The target is the ribonuclease P protein component from Brevibacillus.

Target sequence: MHRSHRLKKNEQFQEVFQRGSSAANKQFVLYTAKQEGPAAFRAGISVSKKIGNAVIRNRVKRLIREAVARLEKRIPQGLDLVIIARPGVEAMSLEAIEQSLLHVMKRAKVIKQAPVHNGRKG

Starting minibinder sequence: PSLEELFEEMIQALKNDPEFRALLKKVSSGKASPDEQTEMMLDVADGFFKILSKVSDPKEIEKVYDLQAKSSWVVKKVAKLLNQ

Here is the predicted structure of the unmutated complex.
Amino acid sequence: MHRSHRLKKNEQFQEVFQRGSSAANKQFVLYTAKQEGPAAFRAGISVSKKIGNAVIRNRVKRLIREAVARLEKRIPQGLDLVIIARPGVEAMSLEAIEQSLLHVMKRAKVIKQAPVHNGRKG
Amino acid sequence: PSLEELFEEMIQALKNDPEFRALLKKVSSGKASPDEQTEMMLDVADGFFKILSKVSDPKEIEKVYDLQAKSSWVVKKVAKLLNQ
Repeated sequence: MHRSHRLKKNEQFQEVFQRGSSAANKQFVLYTAKQEGPAAFRAGISVSKKIGNAVIRNRVKRLIREAVARLEKRIPQGLDLVIIARPGVEAMSLEAIEQSLLHVMKRAKVIKQAPVHNGRKG
Repeated sequence: PSLEELFEEMIQALKNDPEFRALLKKVSSGKASPDEQTEMMLDVADGFFKILSKVSDPKEIEKVYDLQAKSSWVVKKVAKLLNQ
């Protein structure tokens, strides 16, 4: 996930948590809030301390950032997202994380239509 | 138990949890880090999933998800009970 797409400040997280809507699945809690103007989406990634030590949590954050990068073109502009990893995610592959993120984003109704492939979508 | 009773149990469990109370104090004062805000929201989410494990009626399941989407109401309810 590129640095231009990162939420970093306490106030940014607080705004999303207070104003946003949430959706959840087994692996993730996703908060979303609309930005004031049309800008690139921003995502903050947070990982439960119950998942493990700092080494484990940082590995999970890295995998989630990579999964978000793979989904980047499907995420609408003008959104701030906070992605919270629940216990159990530490045992998942990058591909499983990507699919679970896609699932929770669909539940939150914040995913753009998949890129057209082989004439399935024009 | 009714869906209302399950939510009341969740609210009381959070209110009585010392770790949740400490997180809530930090968030309410504006001093919580993103990680601390996250831990508080994970505790709320776990409460909703516990309720979902006890509910099988599709209409009630949908109500649980709708209430979960209103992300701040649980925190506000617990804060009110602890301070007023």

Every structure and outcome here reflects a computed prediction of the interface, and none comes from a lab measurement.

## Variant 1: Gln37

The edit is tyrosine in place of the binder's Gln37, which lies against target Gln14 and Phe17 and hydrogen-bonds to the Gln14 backbone. The prediction flags it as a possible no-op for affinity, so the starting design remains the running best.

Tyr37 keeps the same neighbours and trades the backbone bond for one to target Gln18, plausibly an even exchange.

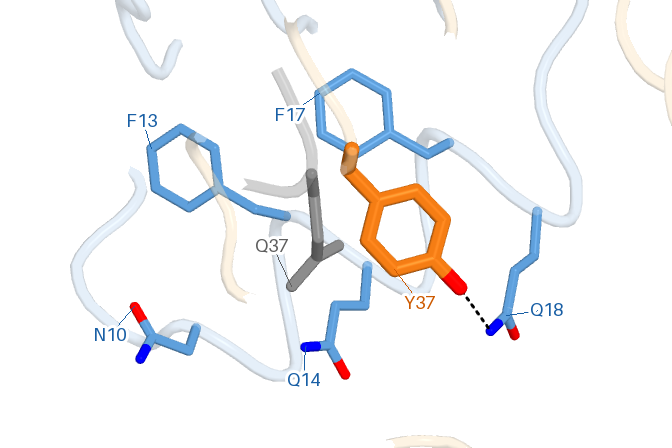
Tyrosine (orange) in place of binder Gln37 (gray), with target residues including Gln14, Phe17 and Gln18 in blue. In every panel, a dashed line is a polar contact in that particular model; the text counts only contacts that most of the models share.

## Variant 2: Thr38

Alanine goes in place of Thr38, on the binder's third helix. The threonine sits against Ser46 and Ile84 in the target's strands and hydrogen-bonds to Ser46. This variant's predicted binding far outperforms the running best, and Ala38 is carried forward.

The alanine touches only target Ile84. Elsewhere, binder Gln37 gains a bond to the target's Asn10 backbone and binder Ala45 meets target Val29, while some contacts with target Ser48 and Lys49 go. A small, helix-friendly residue probably lets the helix settle better against the sheet, which outweighs the lost hydrogen bond.

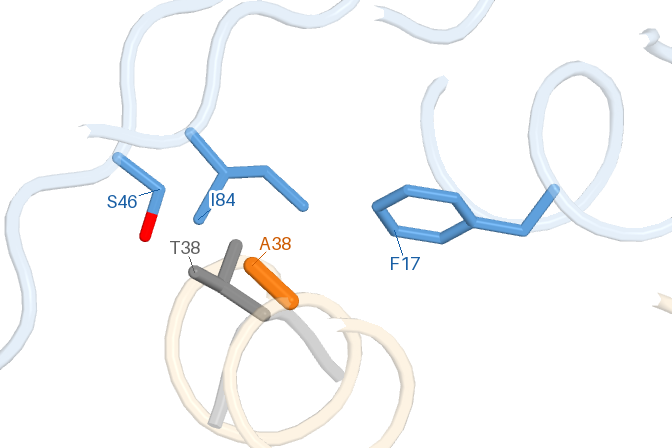
Alanine in place of binder Thr38, with target Phe17, Ser46 and Ile84.

## Variant 3: Pro34, Ala45 and Gln68

The binder gets phenylalanine in place of Pro34, isoleucine in place of Ala45 and histidine in place of Gln68. The proline touches target Asn10 and Phe13, the alanine touches target Val29, and the glutamine's backbone bonds to target Ser22. Following these edits, predicted binding is reduced, and none is kept.

Phe34 spreads over a target patch including Phe13, Phe17 and Val82, Ile45 stays on Val29, and His68 lies along target Ser22 to Ala24. Binder Gln37 loses its bond to Asn10. The added bulk may disturb how the helices sit, but no single edit can be blamed.

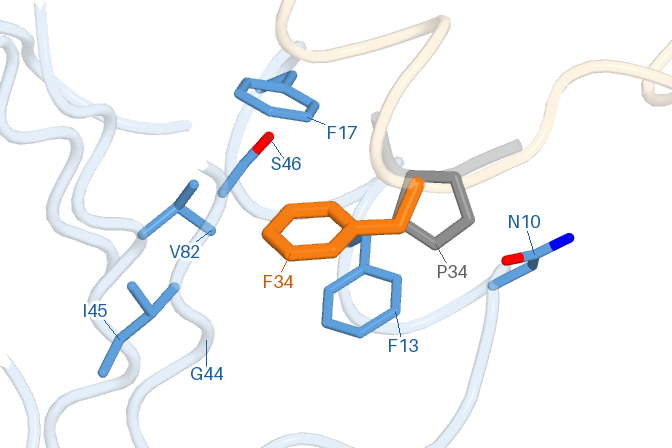
Phenylalanine in place of binder Pro34, with target residues including Asn10, Phe13, Phe17 and Val82.

## Variant 4: Glu39, Asp46 and Ser72

Here the binder has isoleucine in place of Glu39, serine in place of Asp46 and alanine in place of Ser72. Glu39 bonds to target Ser48 and forms a salt bridge with target Lys50, Asp46 pairs with target Arg86, and Ser72 grazes target Phe17 and Gln18. The computed flag is a possible affinity loss, so the running best stands.

Neither Ile39 nor Ser46 of the binder holds a lasting contact, while Ala72 rests on Gln18. Removing acids from a basic patch is the likely cost, though the edits are not separated.

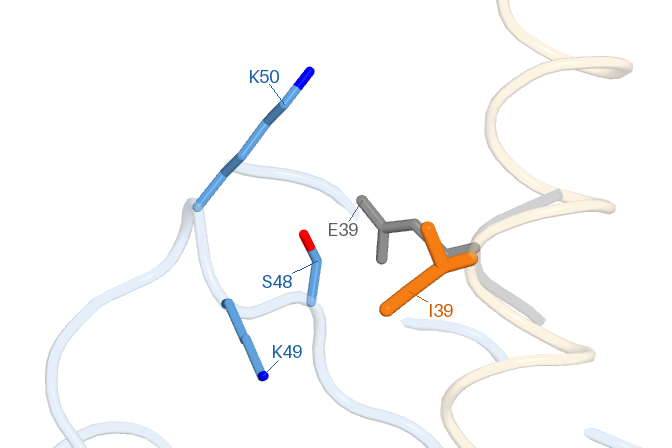
Isoleucine in place of binder Glu39, with target Ser48, Lys49 and Lys50.

## Variant 5: Glu39, Met41 and Phe49

The binder edits are aspartate in place of Glu39, leucine in place of Met41 and isoleucine in place of Phe49. On the target, the glutamate engages Ser48 and Lys50, the methionine Phe17 and Tyr31, and the phenylalanine Ala24, Asn25 and Arg86. The variant's modelled binding underperforms the running best, and it is dropped.

Asp39 keeps the Ser48 bond but seems too short to bridge to Lys50. Leu41 keeps methionine's partners, and Ile49 touches only Arg86. Hydrogen bonds to target Asn10 and Gln14 also disappear, and any of these losses could contribute.

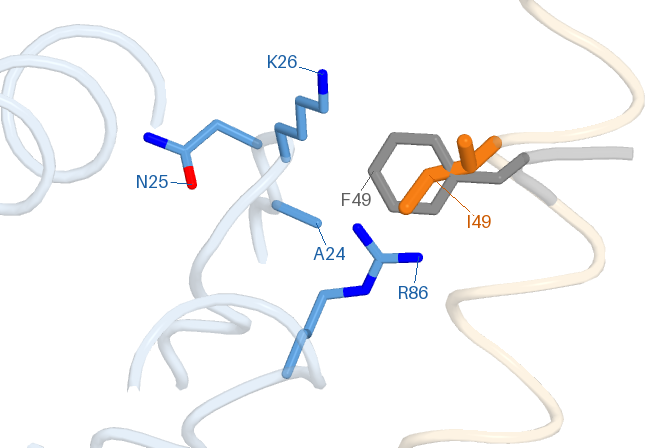
Isoleucine in place of binder Phe49, with target Ala24, Asn25, Lys26 and Arg86.

## Variant 6: Phe49

This time aspartate goes in place of binder Phe49, whose ring lies against target Ala24, Asn25 and Arg86. Following the edit, predicted binding is enhanced, and Asp49 joins Ala38 in the running best.

Asp49 forms a salt bridge with Arg86, alongside that of binder Asp46, and binder Leu42 picks up target Val29 and Ser48. A carboxylate apparently suits this positively charged edge better than an aromatic ring does.

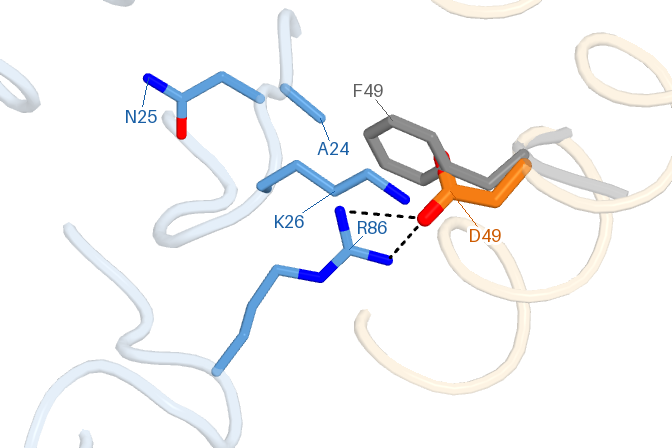
Aspartate in place of binder Phe49, with target Ala24, Asn25, Lys26 and Arg86.

## Variant 7: Pro34

Phenylalanine in place of binder Pro34 now comes alone, removing the proline that touches target Asn10 and Phe13. It is flagged as making little difference to predicted affinity, and Pro34 stays.

The ring reaches target Phe13, Phe17, Gly44, Ile45, Ser46 and Val82, but binder Ala32 and Gln37 lose their hydrogen bonds to the target helix. The new packing and the lost bonds may cancel.

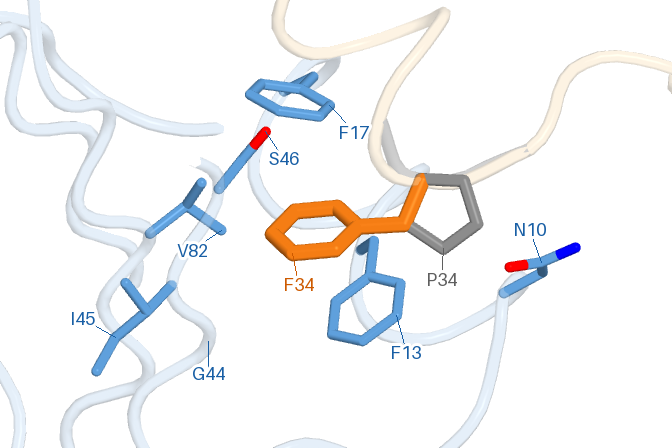
Phenylalanine in place of binder Pro34, with target residues including Phe13, Phe17, Ile45 and Val82.

## Variant 8: Leu42

Serine goes in place of binder Leu42, which nestles among target Val29, Ser48, Ile84 and Arg86. In predicted binding, the serine variant falls short of the running best, so the leucine is retained.

Ser42 only brushes Ile84 and Arg86. A small polar group probably leaves this partly hydrophobic spot underfilled, and a salt bridge gained between binder Asp43 and target Lys50 does not make up for it.

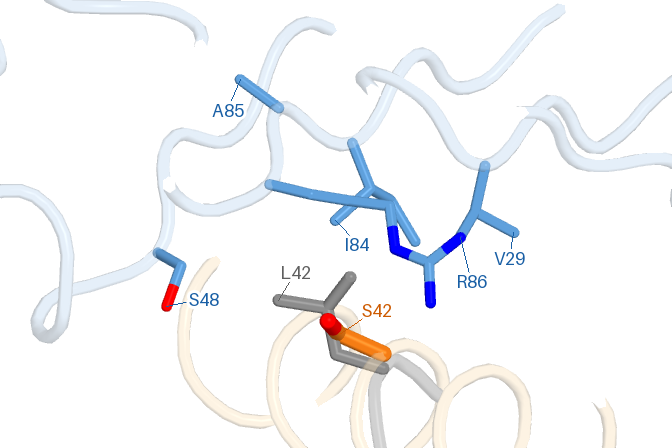
Serine in place of binder Leu42, with target Val29, Ser48, Ile84, Ala85 and Arg86.

## Variant 9: Ala38, Met41 and Ser71

The binder takes asparagine in place of Ala38, tyrosine in place of Met41 and methionine in place of Ser71. Ala38 touches target Ile84, Met41 touches target Phe17 and Tyr31, and Ser71 hydrogen-bonds to that tyrosine. Following these edits, computed binding is sharply reduced, and all are discarded.

Asn38 bonds to target Ser46, much as threonine does. Tyr41 keeps the old neighbours and Met71 reaches target Ser22 and Val29, while binder Gln37 loses its bonds to the target backbone and binder Ala45 leaves Val29. Renewed crowding at position 38 would fit variant 2, although the other edits may share the blame.

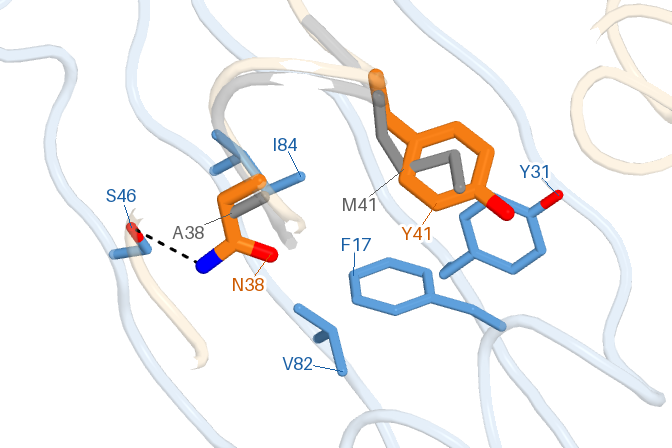
Asparagine in place of binder Ala38 and tyrosine in place of Met41, with target Phe17, Tyr31, Ser46, Val82 and Ile84.

## Variant 10: Ala32, Asp43 and Ala45

This binder has threonine in place of Ala32, tyrosine in place of Asp43 and glutamine in place of Ala45. Ala32, in a loop, bonds through its backbone to target Asn10, Asp43 has no stable partner, and Ala45 touches target Val29. The prediction flags a possible no-op for affinity, leaving the running best as it is.

Thr32 keeps the backbone bond, Tyr43 skims target Lys50, and Gln45 adds hydrogen bonds to target Ser22 and Tyr31. Those bonds may only repay the cost of pulling a polar group out of water.

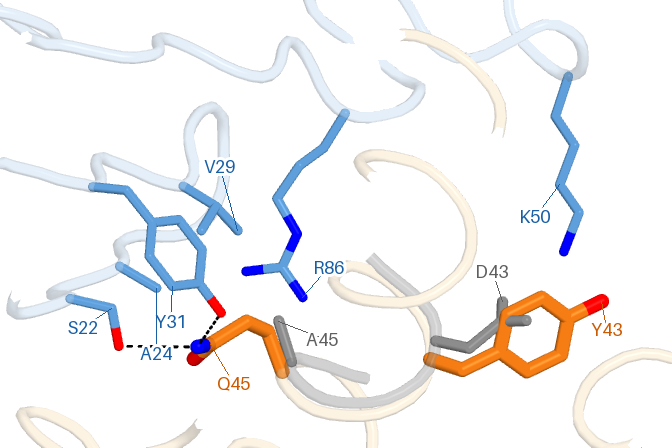
Glutamine in place of binder Ala45 and tyrosine in place of Asp43, with target residues including Ser22, Val29, Tyr31 and Lys50.

## Variant 11: Gln37

Tyrosine in place of binder Gln37 returns, now alongside Ala38 and Asp49. Here the glutamine bonds to the backbones of target Asn10 and Gln14 and leans on target Gln14 and Phe17. The variant's expected binding parallels the running best, and the edit is not kept.

Tyr37 covers Gln14 and Phe17 without hydrogen bonds, and the contacts of binder Ala32 and Ala45 lapse. Aromatic packing perhaps offsets these losses.

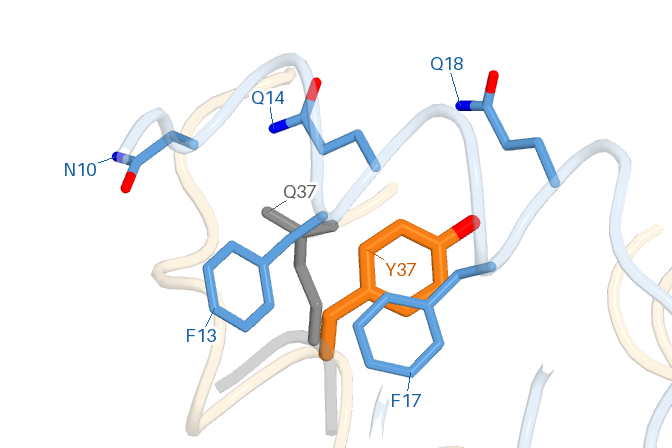
Tyrosine in place of binder Gln37, with target Asn10, Phe13, Gln14, Phe17 and Gln18.

## Variant 12: Met41

The edit is tryptophan in place of binder Met41, which sits against the rings of target Phe17 and Tyr31. Following it, predicted binding is essentially unaltered, and the running best keeps methionine.

Trp41 meets the same rings, with no contact changes elsewhere. The site seems to have room for bulk without rewarding it.

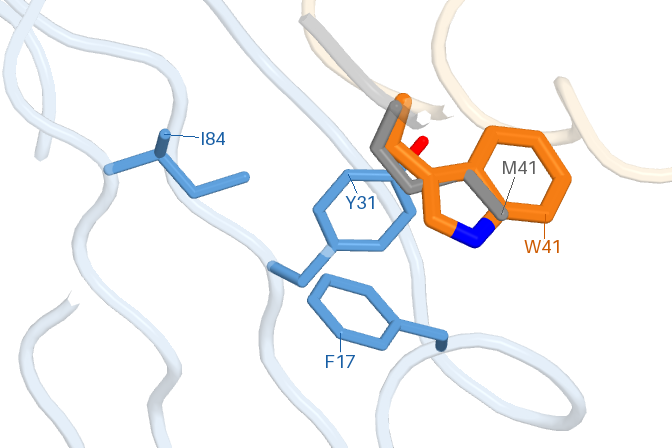
Tryptophan in place of binder Met41, with target Phe17, Tyr31 and Ile84.

## Variant 13: Ala38

Tyrosine goes in place of binder Ala38, whose methyl group rests on target Ile84. The flag here is a large predicted affinity loss, so alanine stays.

Tyr38 contacts target Phe13, Phe17, Ser46 and Ile84, but its neighbours pay for it. Binder Ala32 loses target Asn10, binder Pro34 loses Phe13, and binder Asp35 loses its bond to Ser46. The ring likely wedges the start of the helix away, supporting the idea that position 38 needs to be small.

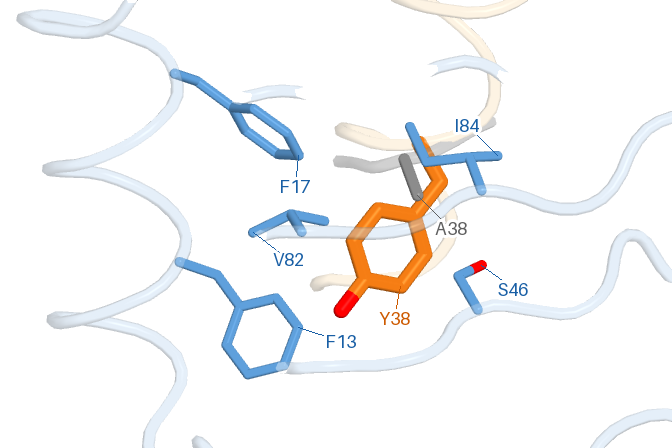
Tyrosine in place of binder Ala38, with target Phe13, Phe17, Ser46, Val82 and Ile84.

## Variant 14: Asp43

This variant puts threonine in place of binder Asp43, which has no persistent target contact at this point. Its modelled binding is on a par with the running best, and it is not adopted.

Thr43 finds no partner either, which suggests that this acid matters less than those engaged in salt bridges.

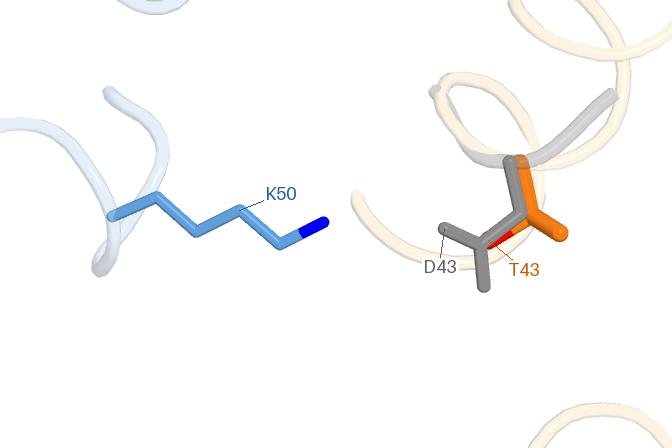
Threonine in place of binder Asp43, with target Lys50.

## Variant 15: Ala69

Asparagine goes in place of Ala69, on the binder's fourth helix, where the main chain hydrogen-bonds to that of target Ser22. Following the edit, expected binding is about the same, and the running best is unchanged.

Asn69 makes the same bond and adds nothing, as seems reasonable for a contact that does not use the side chain.

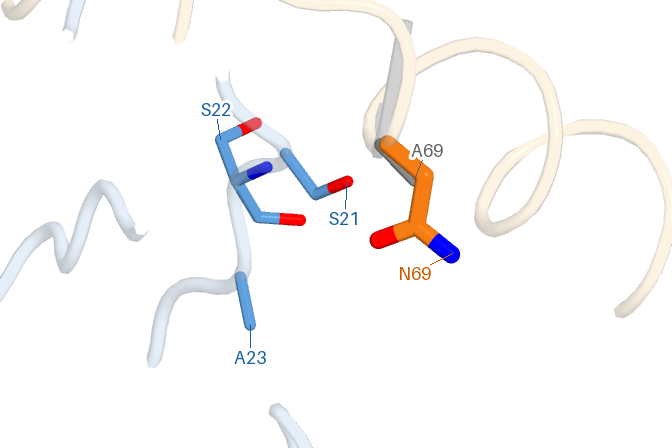
Asparagine in place of binder Ala69, with target Ser21, Ser22 and Ala23.

## Variant 16: Met41, Ala69 and Ser72

The binder gets serine in place of Met41, phenylalanine in place of Ala69 and glutamine in place of Ser72. Met41 touches target Phe17 and Tyr31, Ala69 has its backbone bond to target Ser22, and Ser72 hardly reaches target Phe17 and Gln18. The prediction flags a possible affinity gain, and all three edits enter the running best.

Ser41 hydrogen-bonds to Tyr31. Phe69 keeps the backbone bond and lies on target Ser21, as binder Ser71 now does too. Gln72 bonds to the Phe17 backbone and rests against Gln18. Together these appear to outweigh lost bonds to target Asn10 and Gln14, but the credit cannot be divided.

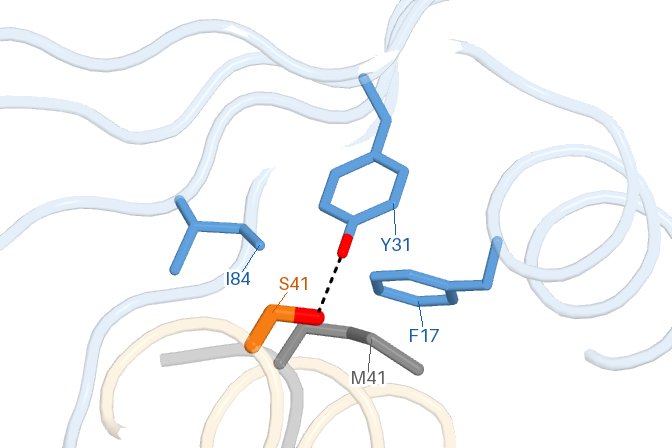
Serine in place of binder Met41, with target Phe17, Tyr31 and Ile84.

## Variant 17: Ala38, Leu42 and Asp49

The binder edits are methionine in place of Ala38, glutamate in place of Leu42 and glutamate in place of Asp49. Ala38 and Leu42 cover target Ile84, and Leu42 also touches target Arg86, the salt-bridge partner of Asp49. This variant's predicted binding falls far below the running best, and it is rejected.

The binder cannot be placed reliably on the target, so no contacts explain the result. Bulk at 38 and a charge beside hydrophobic Ile84 are reasonable suspects, given variants 13 and 8.

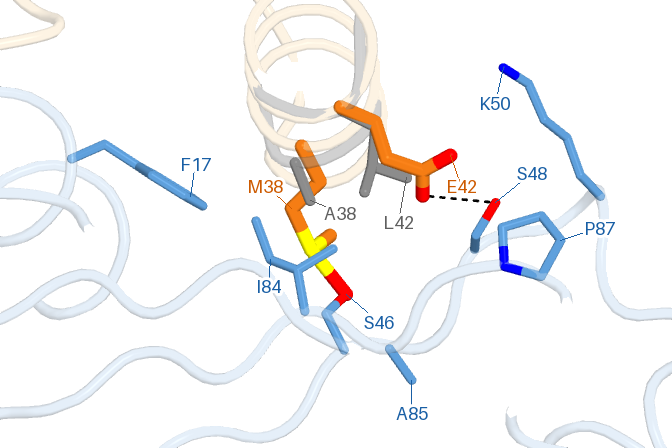
Glutamate in place of binder Leu42 and methionine in place of Ala38, with target residues including Phe17, Ser46, Ser48 and Ile84.

## Variant 18: Pro34

Serine goes in place of binder Pro34, which sits against target Asn10 and Phe13. Following the edit, computed binding is largely unaltered, and proline stays.

Ser34 still touches Phe13 and makes a backbone hydrogen bond to Asn10. Both residues suit the start of a helix, which may be why either serves.

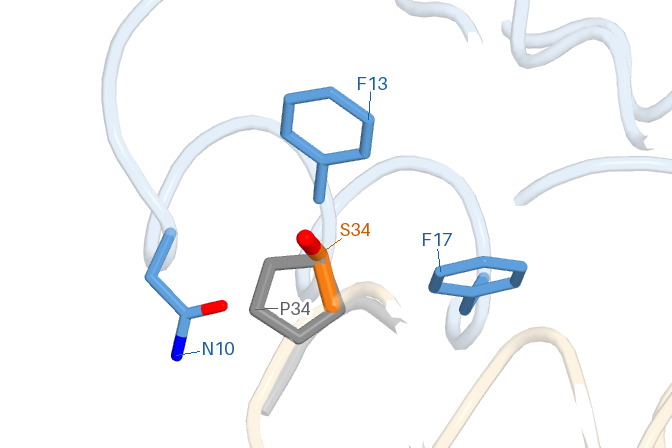
Serine in place of binder Pro34, with target Asn10, Phe13 and Phe17.

## What this target wants from a binder

The overall best is variant 16, carrying Ala38, Ser41, Asp49, Phe69 and Gln72. Its interface is confidently modelled, and it is predicted to bind far better than the starting design.

Final sequence: PSLEELFEEMIQALKNDPEFRALLKKVSSGKASPDEQAEMSLDVADGFDKILSKVSDPKEIEKVYDLQFKSQWVVKKVAKLLNQ

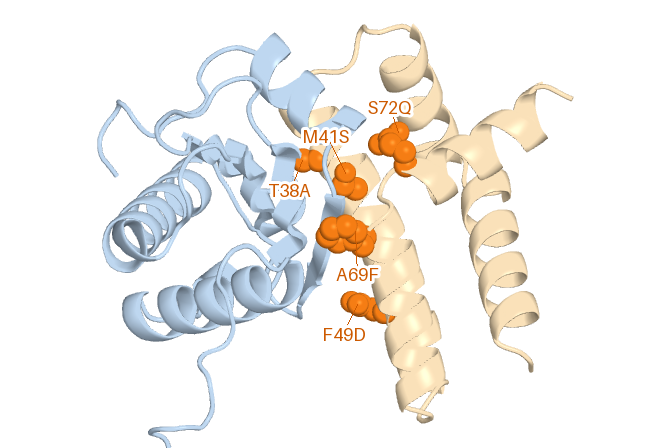
The whole final complex, with the target pale blue, the binder pale orange and the side chains that differ from the start as orange spheres.

The predictions favor a helix lying close against the target's sheet, with a very small side chain at binder position 38 and a hydrophobic one such as leucine at 42, both on target Ile84. Beside that core they favor acids that reach the target's basic residues: Glu39 for Lys50, and Asp46 and Asp49 for Arg86. Of these acids, only Asp49 is tested on its own.

Toward target Phe17, Gln18, Ser21 and Tyr31, they favor binder Ser41, Phe69 and Gln72 as a set. Binder Asp35 and Tyr65 hydrogen-bond to target Ser46 and Arg107 respectively, but are never varied. Binder positions 34, 37 and 43 tolerate the single edits tried.

The predictions argue against bulk at 38, a small polar residue at 42 and, less certainly, removing the paired acids. Extra contacts alone are a poor guide, since a larger side chain can touch more of this target while costing its neighbours their own contacts.